# Side-chain swaps in a minibinder against bacterial tRNA-specific adenosine deaminase

The target is bacterial tRNA-specific adenosine deaminase: MICFSSQNHYLFMQEAIAEAKKAFTEDEIPVGALLVKNNTIILKEHNRSRQLANPLAHCEKLLIDKILTSEPGFLYDYTLYVTLEPCLMCAGMIILSKIGTVVYGAKDPKAGVVGSLYNVLNDKSFNHHPVVIGGILEQECAFLLEEFFHKKRTL

The starting binder is: MSEYERELARARRRVAGMSREEAERRLRRLRAEALRAMESGEGEAPLATVAEIQALFDLLWRRQ

Modelled complex:
Amino acid sequence: MICFSSQNHYLFMQEAIAEAKKAFTEDEIPVGALLVKNNTIILKEHNRSRQLANPLAHCEKLLIDKILTSEPGFLYDYTLYVTLEPCLMCAGMIILSKIGTVVYGAKDPKAGVVGSLYNVLNDKSFNHHPVVIGGILEQECAFLLEEFFHKKRTL
Amino acid sequence: MSEYERELARARRRVAGMSREEAERRLRRLRAEALRAMESGEGEAPLATVAEIQALFDLLWRRQ
Repeated sequence: MICFSSQNHYLFMQEAIAEAKKAFTEDEIPVGALLVKNNTIILKEHNRSRQLANPLAHCEKLLIDKILTSEPGFLYDYTLYVTLEPCLMCAGMIILSKIGTVVYGAKDPKAGVVGSLYNVLNDKSFNHHPVVIGGILEQECAFLLEEFFHKKRTL
Repeated sequence: MSEYERELARARRRVAGMSREEAERRLRRLRAEALRAMESGEGEAPLATVAEIQALFDLLWRRQ
């Protein structure tokens, strides 16, 4: 019997934080993400906006682009883990790709649309509504971002 | 105080004396074992395991 529980969400979010820490050491905004299917990590990514000279190179976008290239079709059976609340662009990609579940860590009061500025994944005007779980390791996810931006202010 | 927070406090005390090398090895092993158990359907990782992984991540981050 496969057990789906909050502890599994914690472990997967810890793996997403490990990706975010890689971004941190690369002087990228430390946001990390995974695509998970059947309790198996299929892909990992982190923010690469500076590295790719592309302000759209968010980890969610990189993951969704990669999986759709290799395995075309809707992503109903996938869970997206991401250390930061998705922005408008990534929320649109989640809706269009039909990702089944979104698990995020820290809120993004400035750009997040999954409960902060808006709640577009629960907006009945769209034809897809994933399961959304926020706040998984929220403090740990937020701390890494706070540390990154503090470092930038003191340099 | 939540159960996770209590487990994290215990885990921090357990790992506090580890060298960087010990912590790195322990962390790598715990992560790999937990992920394998989830993939095989052996059930939910214990909260203590989640907490020890986090304590080790915090320790190593602080010493970088």

Every structure and binding effect described here is computed, not measured.

## Swaps to Ile50 and Asn58

Modeling suggests that, with isoleucine in place of Val50 and asparagine in place of Asp58, the binder gains affinity. Both lie in its third helix. The larger Ile50 trades packing against target Leu11 for Gln7, keeping contact with Tyr10 and a backbone hydrogen bond with Gln14. Position 58 has no lasting contact in either form, so Ile50 is the likelier contributor, though neither swap is tested alone. This variant becomes the incumbent, on which swaps are made until another beats it.

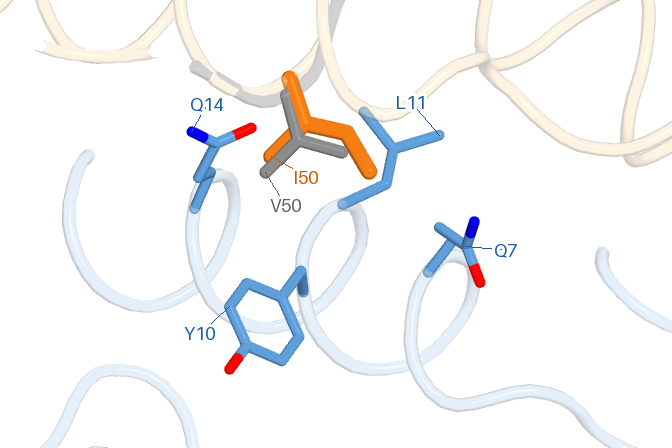
Isoleucine (orange) in place of Val50 (gray), with target Gln7, Tyr10, Leu11 and Gln14 (blue). Here and below, any dashes link polar atoms that lie close in one sampled model; the text goes by what most predictions agree on, which may be fewer bonds.

## Swaps to Lys39 and Val54

Against the incumbent, lysine in place of Glu39 and valine in place of Gln54 are predicted to leave a much poorer binder. In the second helix, Glu39 rests against target Thr40, which lysine only grazes. In the third, valine meets target Gln14 and Leu137 but gives up glutamine's hydrogen bond to Gln14 and contact with Glu140. This polar patch may need a polar partner.

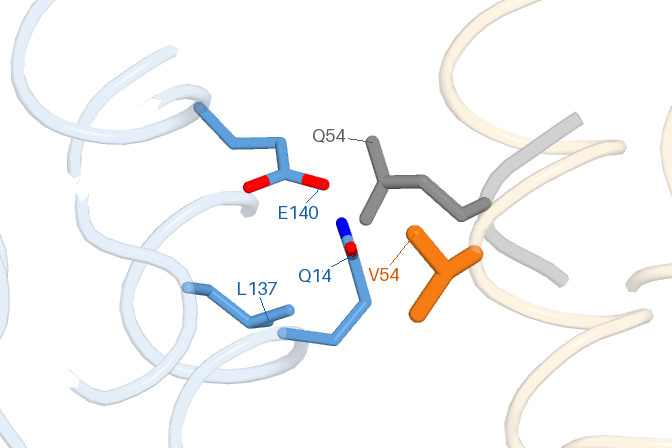
Valine in place of Gln54, with target Gln14, Leu137 and Glu140.

## Swaps to Val31, Leu50 and Thr53

With valine in place of Arg31, leucine in place of Ile50 and threonine in place of Ile53, predicted affinity moves sharply downward. No reliable bound structure emerges. Valine cannot reproduce the salt bridge from the binder's second helix to target Glu15, but disturbed packing against target Gln7, Tyr10 and Gln14 could also be responsible.

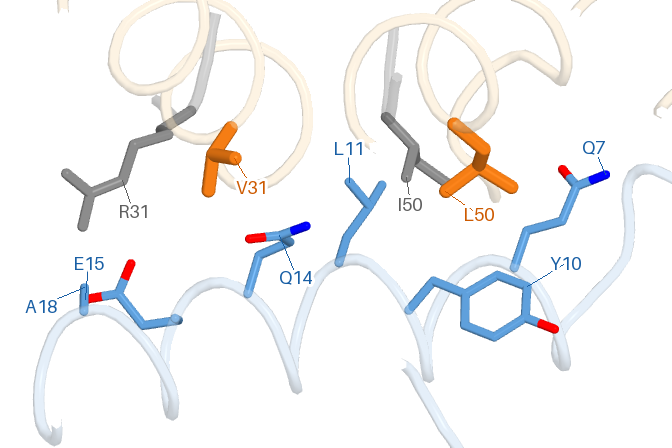
Leucine in place of Ile50 and valine in place of Arg31, with target Tyr10, Gln14 and Glu15.

## Swaps to Phe35, Ser39 and Tyr57

The variant with phenylalanine in place of Leu35, serine in place of Glu39 and tyrosine in place of Phe57 roughly ties with the incumbent on computed affinity. Phe35, in the second helix, keeps leucine's target neighbors Leu11, Phe12, Glu15 and Ile41, and Tyr57 still meets target Ala18. The short serine loses target Thr40, while the binder's loop gains backbone hydrogen bonds to target Asn8, perhaps in compensation. The incumbent stays.

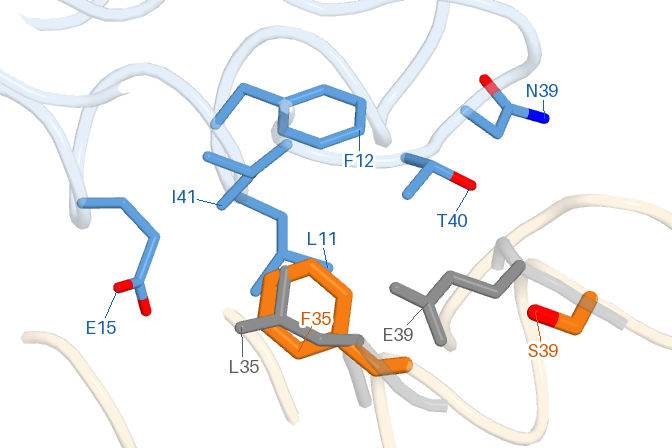
Phenylalanine in place of Leu35 and serine in place of Glu39, with target Leu11, Phe12 and Thr40.

## Swaps to Gln39, Leu54 and Met57

The binder receives glutamine in place of Glu39, leucine in place of Gln54 and methionine in place of Phe57. Its predicted grip loosens. Met57 extends its contacts from target Ala18 to Gln14, Ile17 and Lys21, but Gln39 only brushes target Asn39 and Thr40, and Leu54 forfeits the hydrogen bond to target Gln14. The broader packing apparently cannot offset such losses.

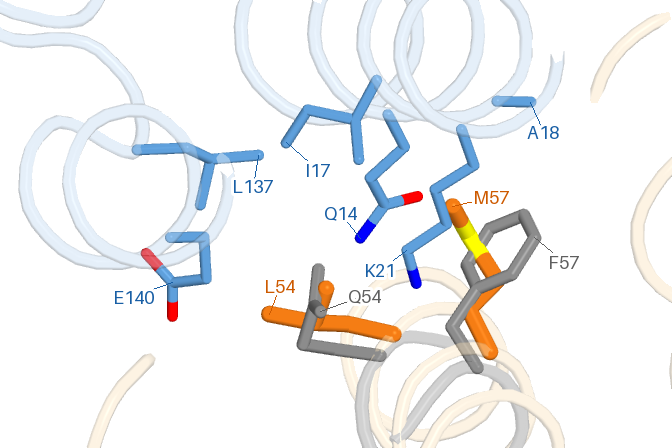
Methionine in place of Phe57 and leucine in place of Gln54, with target Gln14, Ala18 and Glu140.

## Swaps to Asn35 and Tyr38

Modeling suggests that, with asparagine in place of Leu35 and tyrosine in place of Met38, the binder loses much of its affinity. It cannot be placed confidently. Both original residues cover target Leu11 and Phe12, a hydrophobic patch that may suit neither a polar amide nor a bulky phenol.

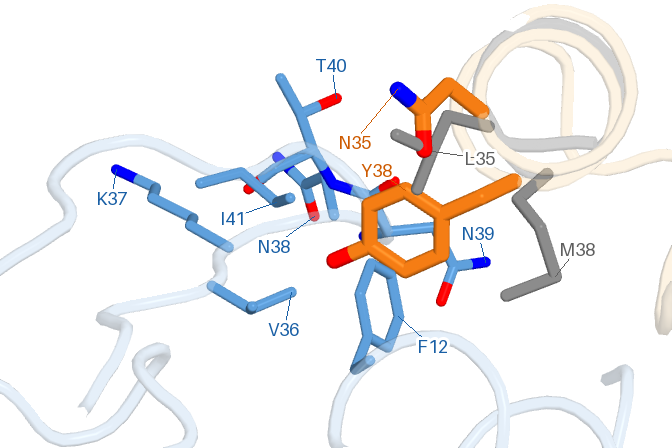
Tyrosine in place of Met38 and asparagine in place of Leu35, overlaid on the earlier pose near target Phe12, Asn39 and Ile41.

## Swaps to Lys31, Gln39 and His54

Lysine in place of Arg31, glutamine in place of Glu39 and histidine in place of Gln54 are predicted to make a better binder than the incumbent. Lys31 keeps the salt bridge to target Glu15 without arginine's proximity to the like-charged target Lys44. Gln39 hydrogen-bonds to target Thr40 and the backbone of target Asn38 and Asn39. His54 packs against target Leu137 and hydrogen-bonds to Glu140, with a backbone hydrogen bond to Gln14.

Gln39 makes no such bonds when accompanied by Leu54 and Met57, so its role seems to depend on context. The three swaps enter the incumbent together.

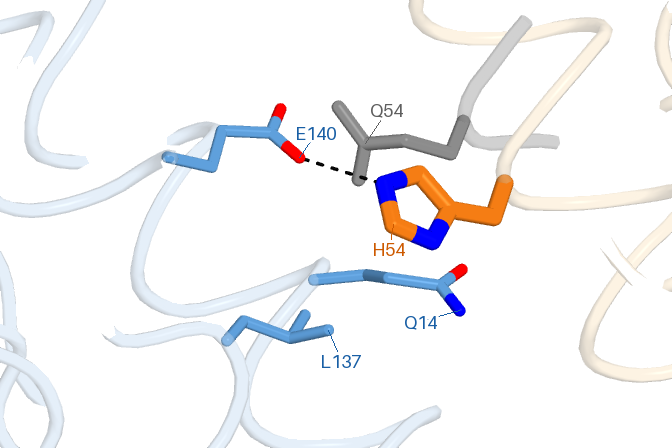
Histidine in place of Gln54, with target Gln14, Leu137 and Glu140.

## Swaps to Arg47 and Tyr54

With arginine in place of Leu47 and tyrosine in place of His54, modeled affinity falls steeply. The binder shifts on the target. Position 47, early in the third helix, moves from target Gln7 to Phe4, while Tyr54 abandons histidine's partners for target Tyr10. Binder Gln39 also loses its bonds to the target backbone.

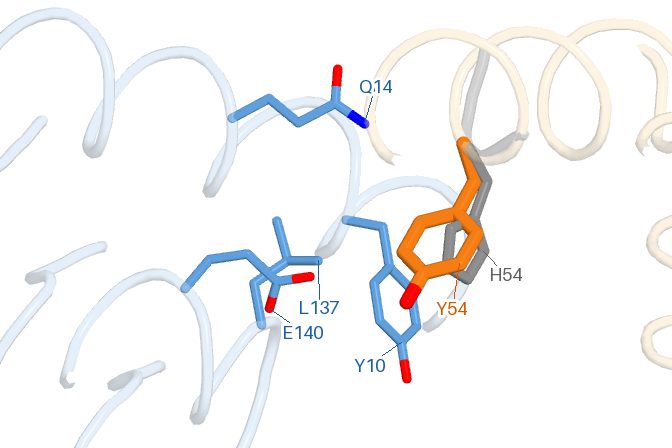
Tyrosine in place of His54, with the old binder overlaid on the new pose near target Tyr10, Gln14 and Glu140.

## Swaps to Val35 and Met57

Against the incumbent, the variant with valine in place of Leu35 and methionine in place of Phe57 wins on predicted affinity. By now Leu35 only grazes target Asn39, and valine makes no persistent contact. Met57 lies against target Gln14, whereas phenylalanine meets Ala18 and Lys21. These contacts do not readily explain the gain. Both swaps are carried forward.

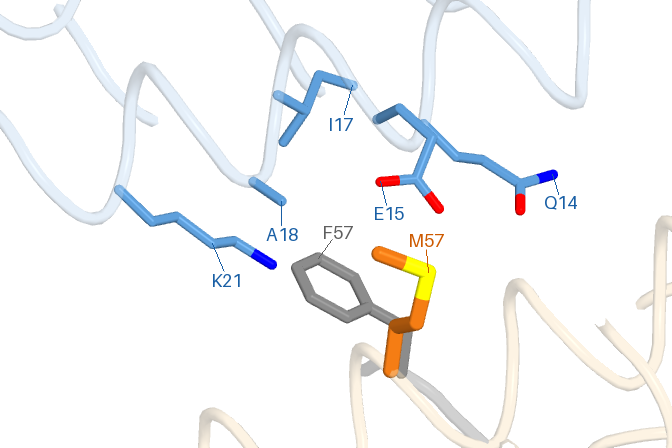
Methionine in place of Phe57, with target Gln14, Ala18 and Lys21.

## Swaps to Gln54 and Trp58

The binder takes glutamine in place of His54 and tryptophan in place of Asn58. Its modeled grip loosens greatly. Gln54 hydrogen-bonds to target Gln14 but merely touches Glu140. Asn58 has come to hydrogen-bond with target Lys21, and tryptophan exchanges this for packing against target Phe143. Either lost bond could matter.

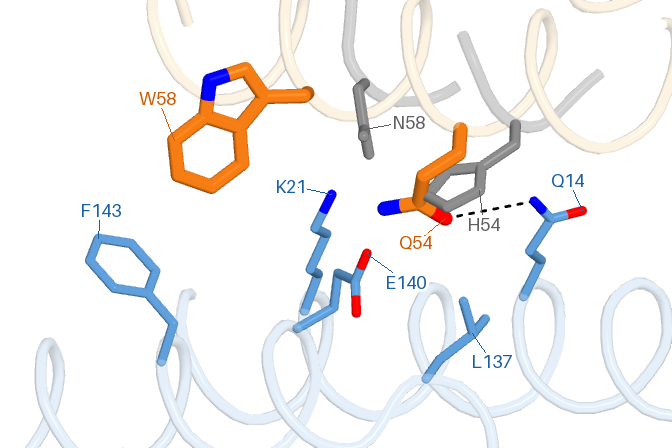
Glutamine in place of His54 and tryptophan in place of Asn58, with target Lys21, Glu140 and Phe143.

## Swaps to Pro48, Val50 and Leu54

Modeling suggests that, with proline in place of Ala48, valine in place of Ile50 and leucine in place of His54, the binder loses affinity heavily. Val50 gives up target Tyr10 and the backbone bond with Gln14, and nonpolar Leu54 cannot hydrogen-bond to target Glu140. Position 48 stays clear of the target, although proline might distort the third helix.

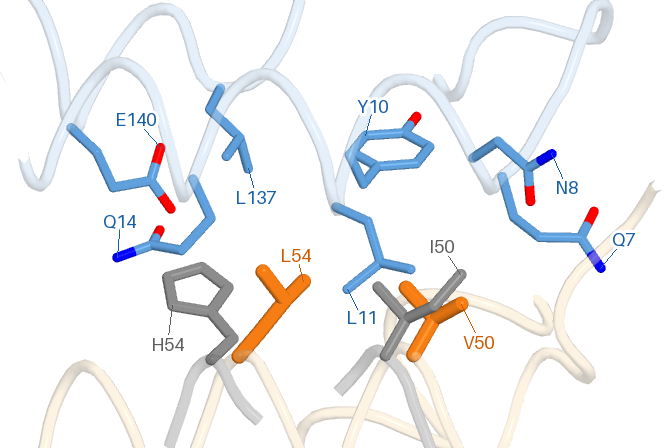
Valine in place of Ile50 and leucine in place of His54, with target Tyr10, Gln14 and Glu140.

## Swaps to Tyr38 and Asn53

Tyrosine in place of Met38 and asparagine in place of Ile53 are predicted to leave a far poorer binder. Its placement is uncertain. In the incumbent, flexible Met38 fits among target Asn8, Leu11, Phe12 and Asn39, and Ile53 also covers target Leu11. Both Tyr38 variants fare badly, suggesting that the ring fits poorly, but each carries another swap.

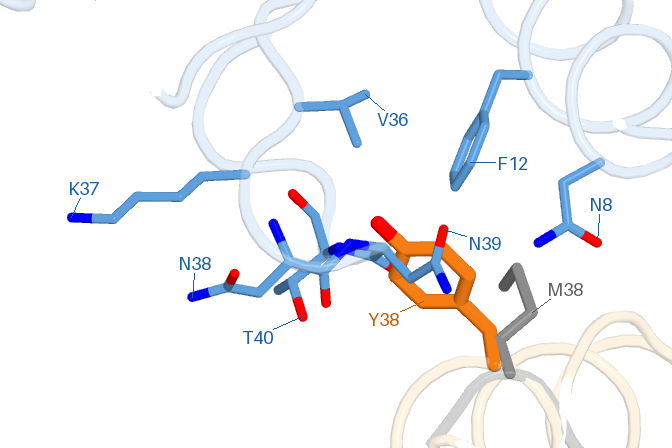
Tyrosine in place of Met38, overlaid on the earlier pose near target Asn8, Phe12 and Asn39.

## Swaps to Ser54 and Ile61

With serine in place of His54 and isoleucine in place of Trp61, computed affinity drops sharply. No dependable complex is found. Trp61, late in the third helix, lays its broad ring against target Lys21 and Thr25. Shrinking both residues plausibly removes too much of that helix's support.

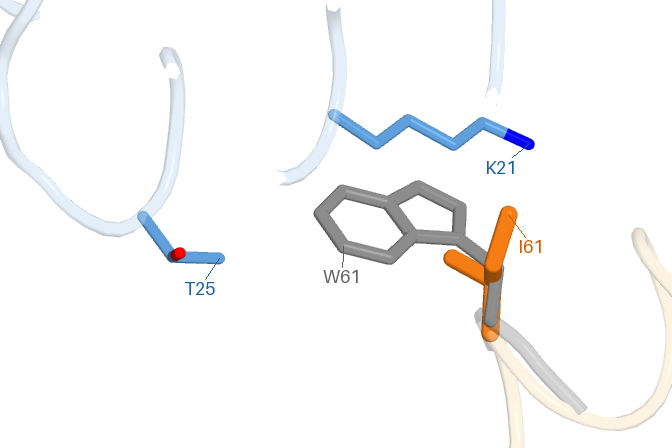
Isoleucine in place of Trp61, overlaid on the earlier pose near target Lys21 and Thr25.

## Swaps to Asn45 and His57

The variant with asparagine in place of Ala45 and histidine in place of Met57 loses to the incumbent by a wide margin on predicted affinity. In the binder's loop, Ala45 makes backbone hydrogen bonds with target Gln7 and Asn8, whereas asparagine bonds only to Asn8. His57 scarcely reaches target Gln14. Binder Gln39 and Gly43 also lose hydrogen bonds, suggesting that the disturbance spreads.

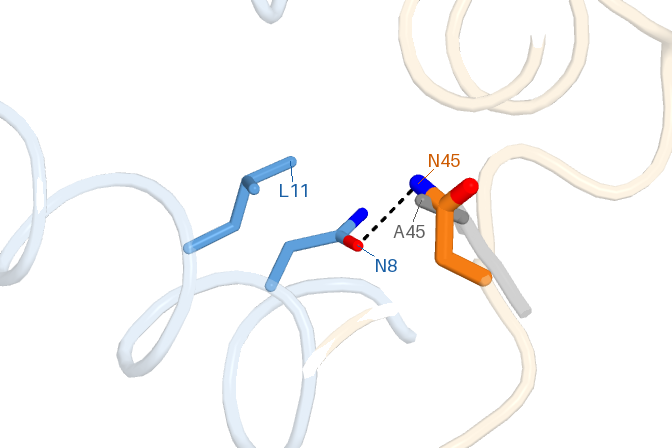
Asparagine in place of Ala45, with target Asn8 and Leu11.

## Swaps to Tyr31 and His45

The binder receives tyrosine in place of Lys31 and histidine in place of Ala45. Its predicted grip is much loosened. There is no trustworthy pose to inspect, but tyrosine lacks the charge to pair with target Glu15, and histidine may crowd the loop's approach to target Gln7 and Asn8.

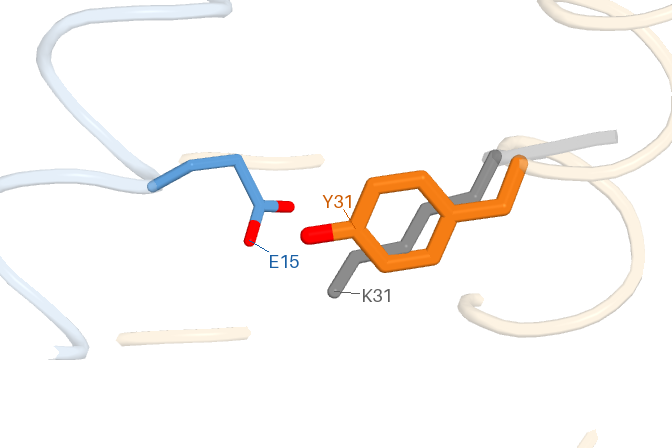
Tyrosine in place of Lys31, overlaid on the earlier pose near target Glu15.

## Swaps to Phe47, Leu53 and Tyr54

Modeling suggests that, with phenylalanine in place of Leu47, leucine in place of Ile53 and tyrosine in place of His54, the binder loses a great deal of affinity. Phe47 adds contact with target Tyr10, but Leu53 hardly meets target Leu11, and Tyr54 touches target Glu140 without hydrogen-bonding to it. Binder Met38 and Gln39 lose hydrogen bonds too. A new salt bridge from binder Arg62 to target Glu147 does not rescue the variant.

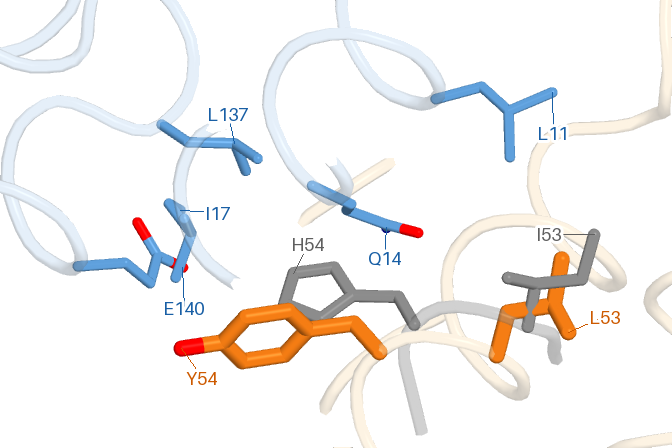
Tyrosine in place of His54 and leucine in place of Ile53, with target Leu11, Gln14 and Glu140.

## Swaps to Ser54 and Met61

Serine in place of His54 and methionine in place of Trp61 are predicted to leave a binder far poorer than the incumbent. Ser54 hydrogen-bonds to target Gln14 but seems too short to reach Leu137 or Glu140. Met61 keeps target Lys21 and trades Thr25 for Phe143 and Leu144. As with Ile61, the two swaps' effects cannot be separated.

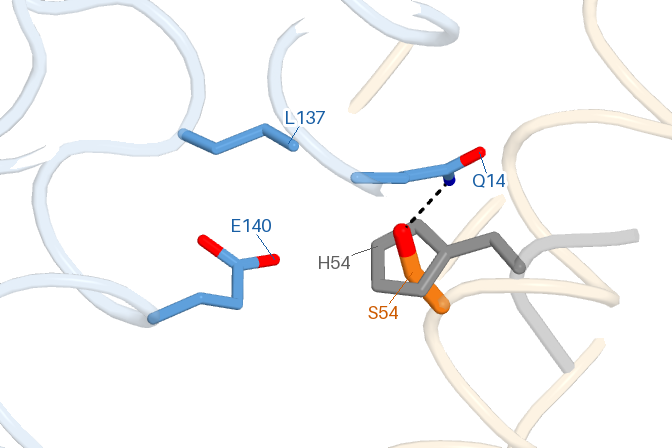
Serine in place of His54, with target Gln14, Leu137 and Glu140.

## What the target wants from a binder

The best design carries Lys31, Val35, Gln39, Ile50, His54, Met57 and Asn58. It has a confidently modeled interface and is predicted to bind far better than the starting binder.

Its sequence is: MSEYERELARARRRVAGMSREEAERRLRRLKAEAVRAMQSGEGEAPLATIAEIHALMNLLWRRQ

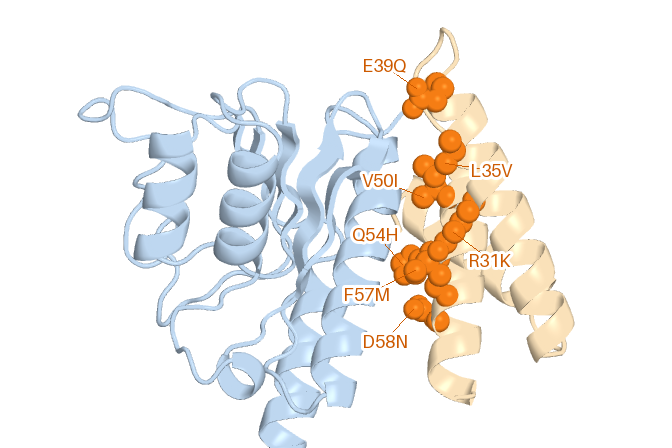
The final complex, with the target pale blue, the binder pale orange and side chains that differ from the start as orange spheres.

The predictions favor nonpolar packing along the target helix bearing Tyr10 and Leu11, supplied by binder Met38, Ile50 and Ile53, with Met57 against target Gln14 and Trp61 over target Lys21 and Thr25. Around this they favor well-matched polar groups: lysine at binder position 31 for target Glu15, glutamine at 39 for target Asn38 and Thr40, and asparagine at 58 for target Lys21. At 54 they favor histidine, the only residue tried there that is modeled as hydrogen-bonding to target Glu140. Every variant that removes it fares far worse.

They disfavor variants that remove the charge at binder position 31, put tyrosine at 38, enlarge Ala45, replace Leu47 or Ile53, or shrink Trp61. Because every variant combines swaps, these preferences are inferences about individual positions, best supported where the same pattern recurs.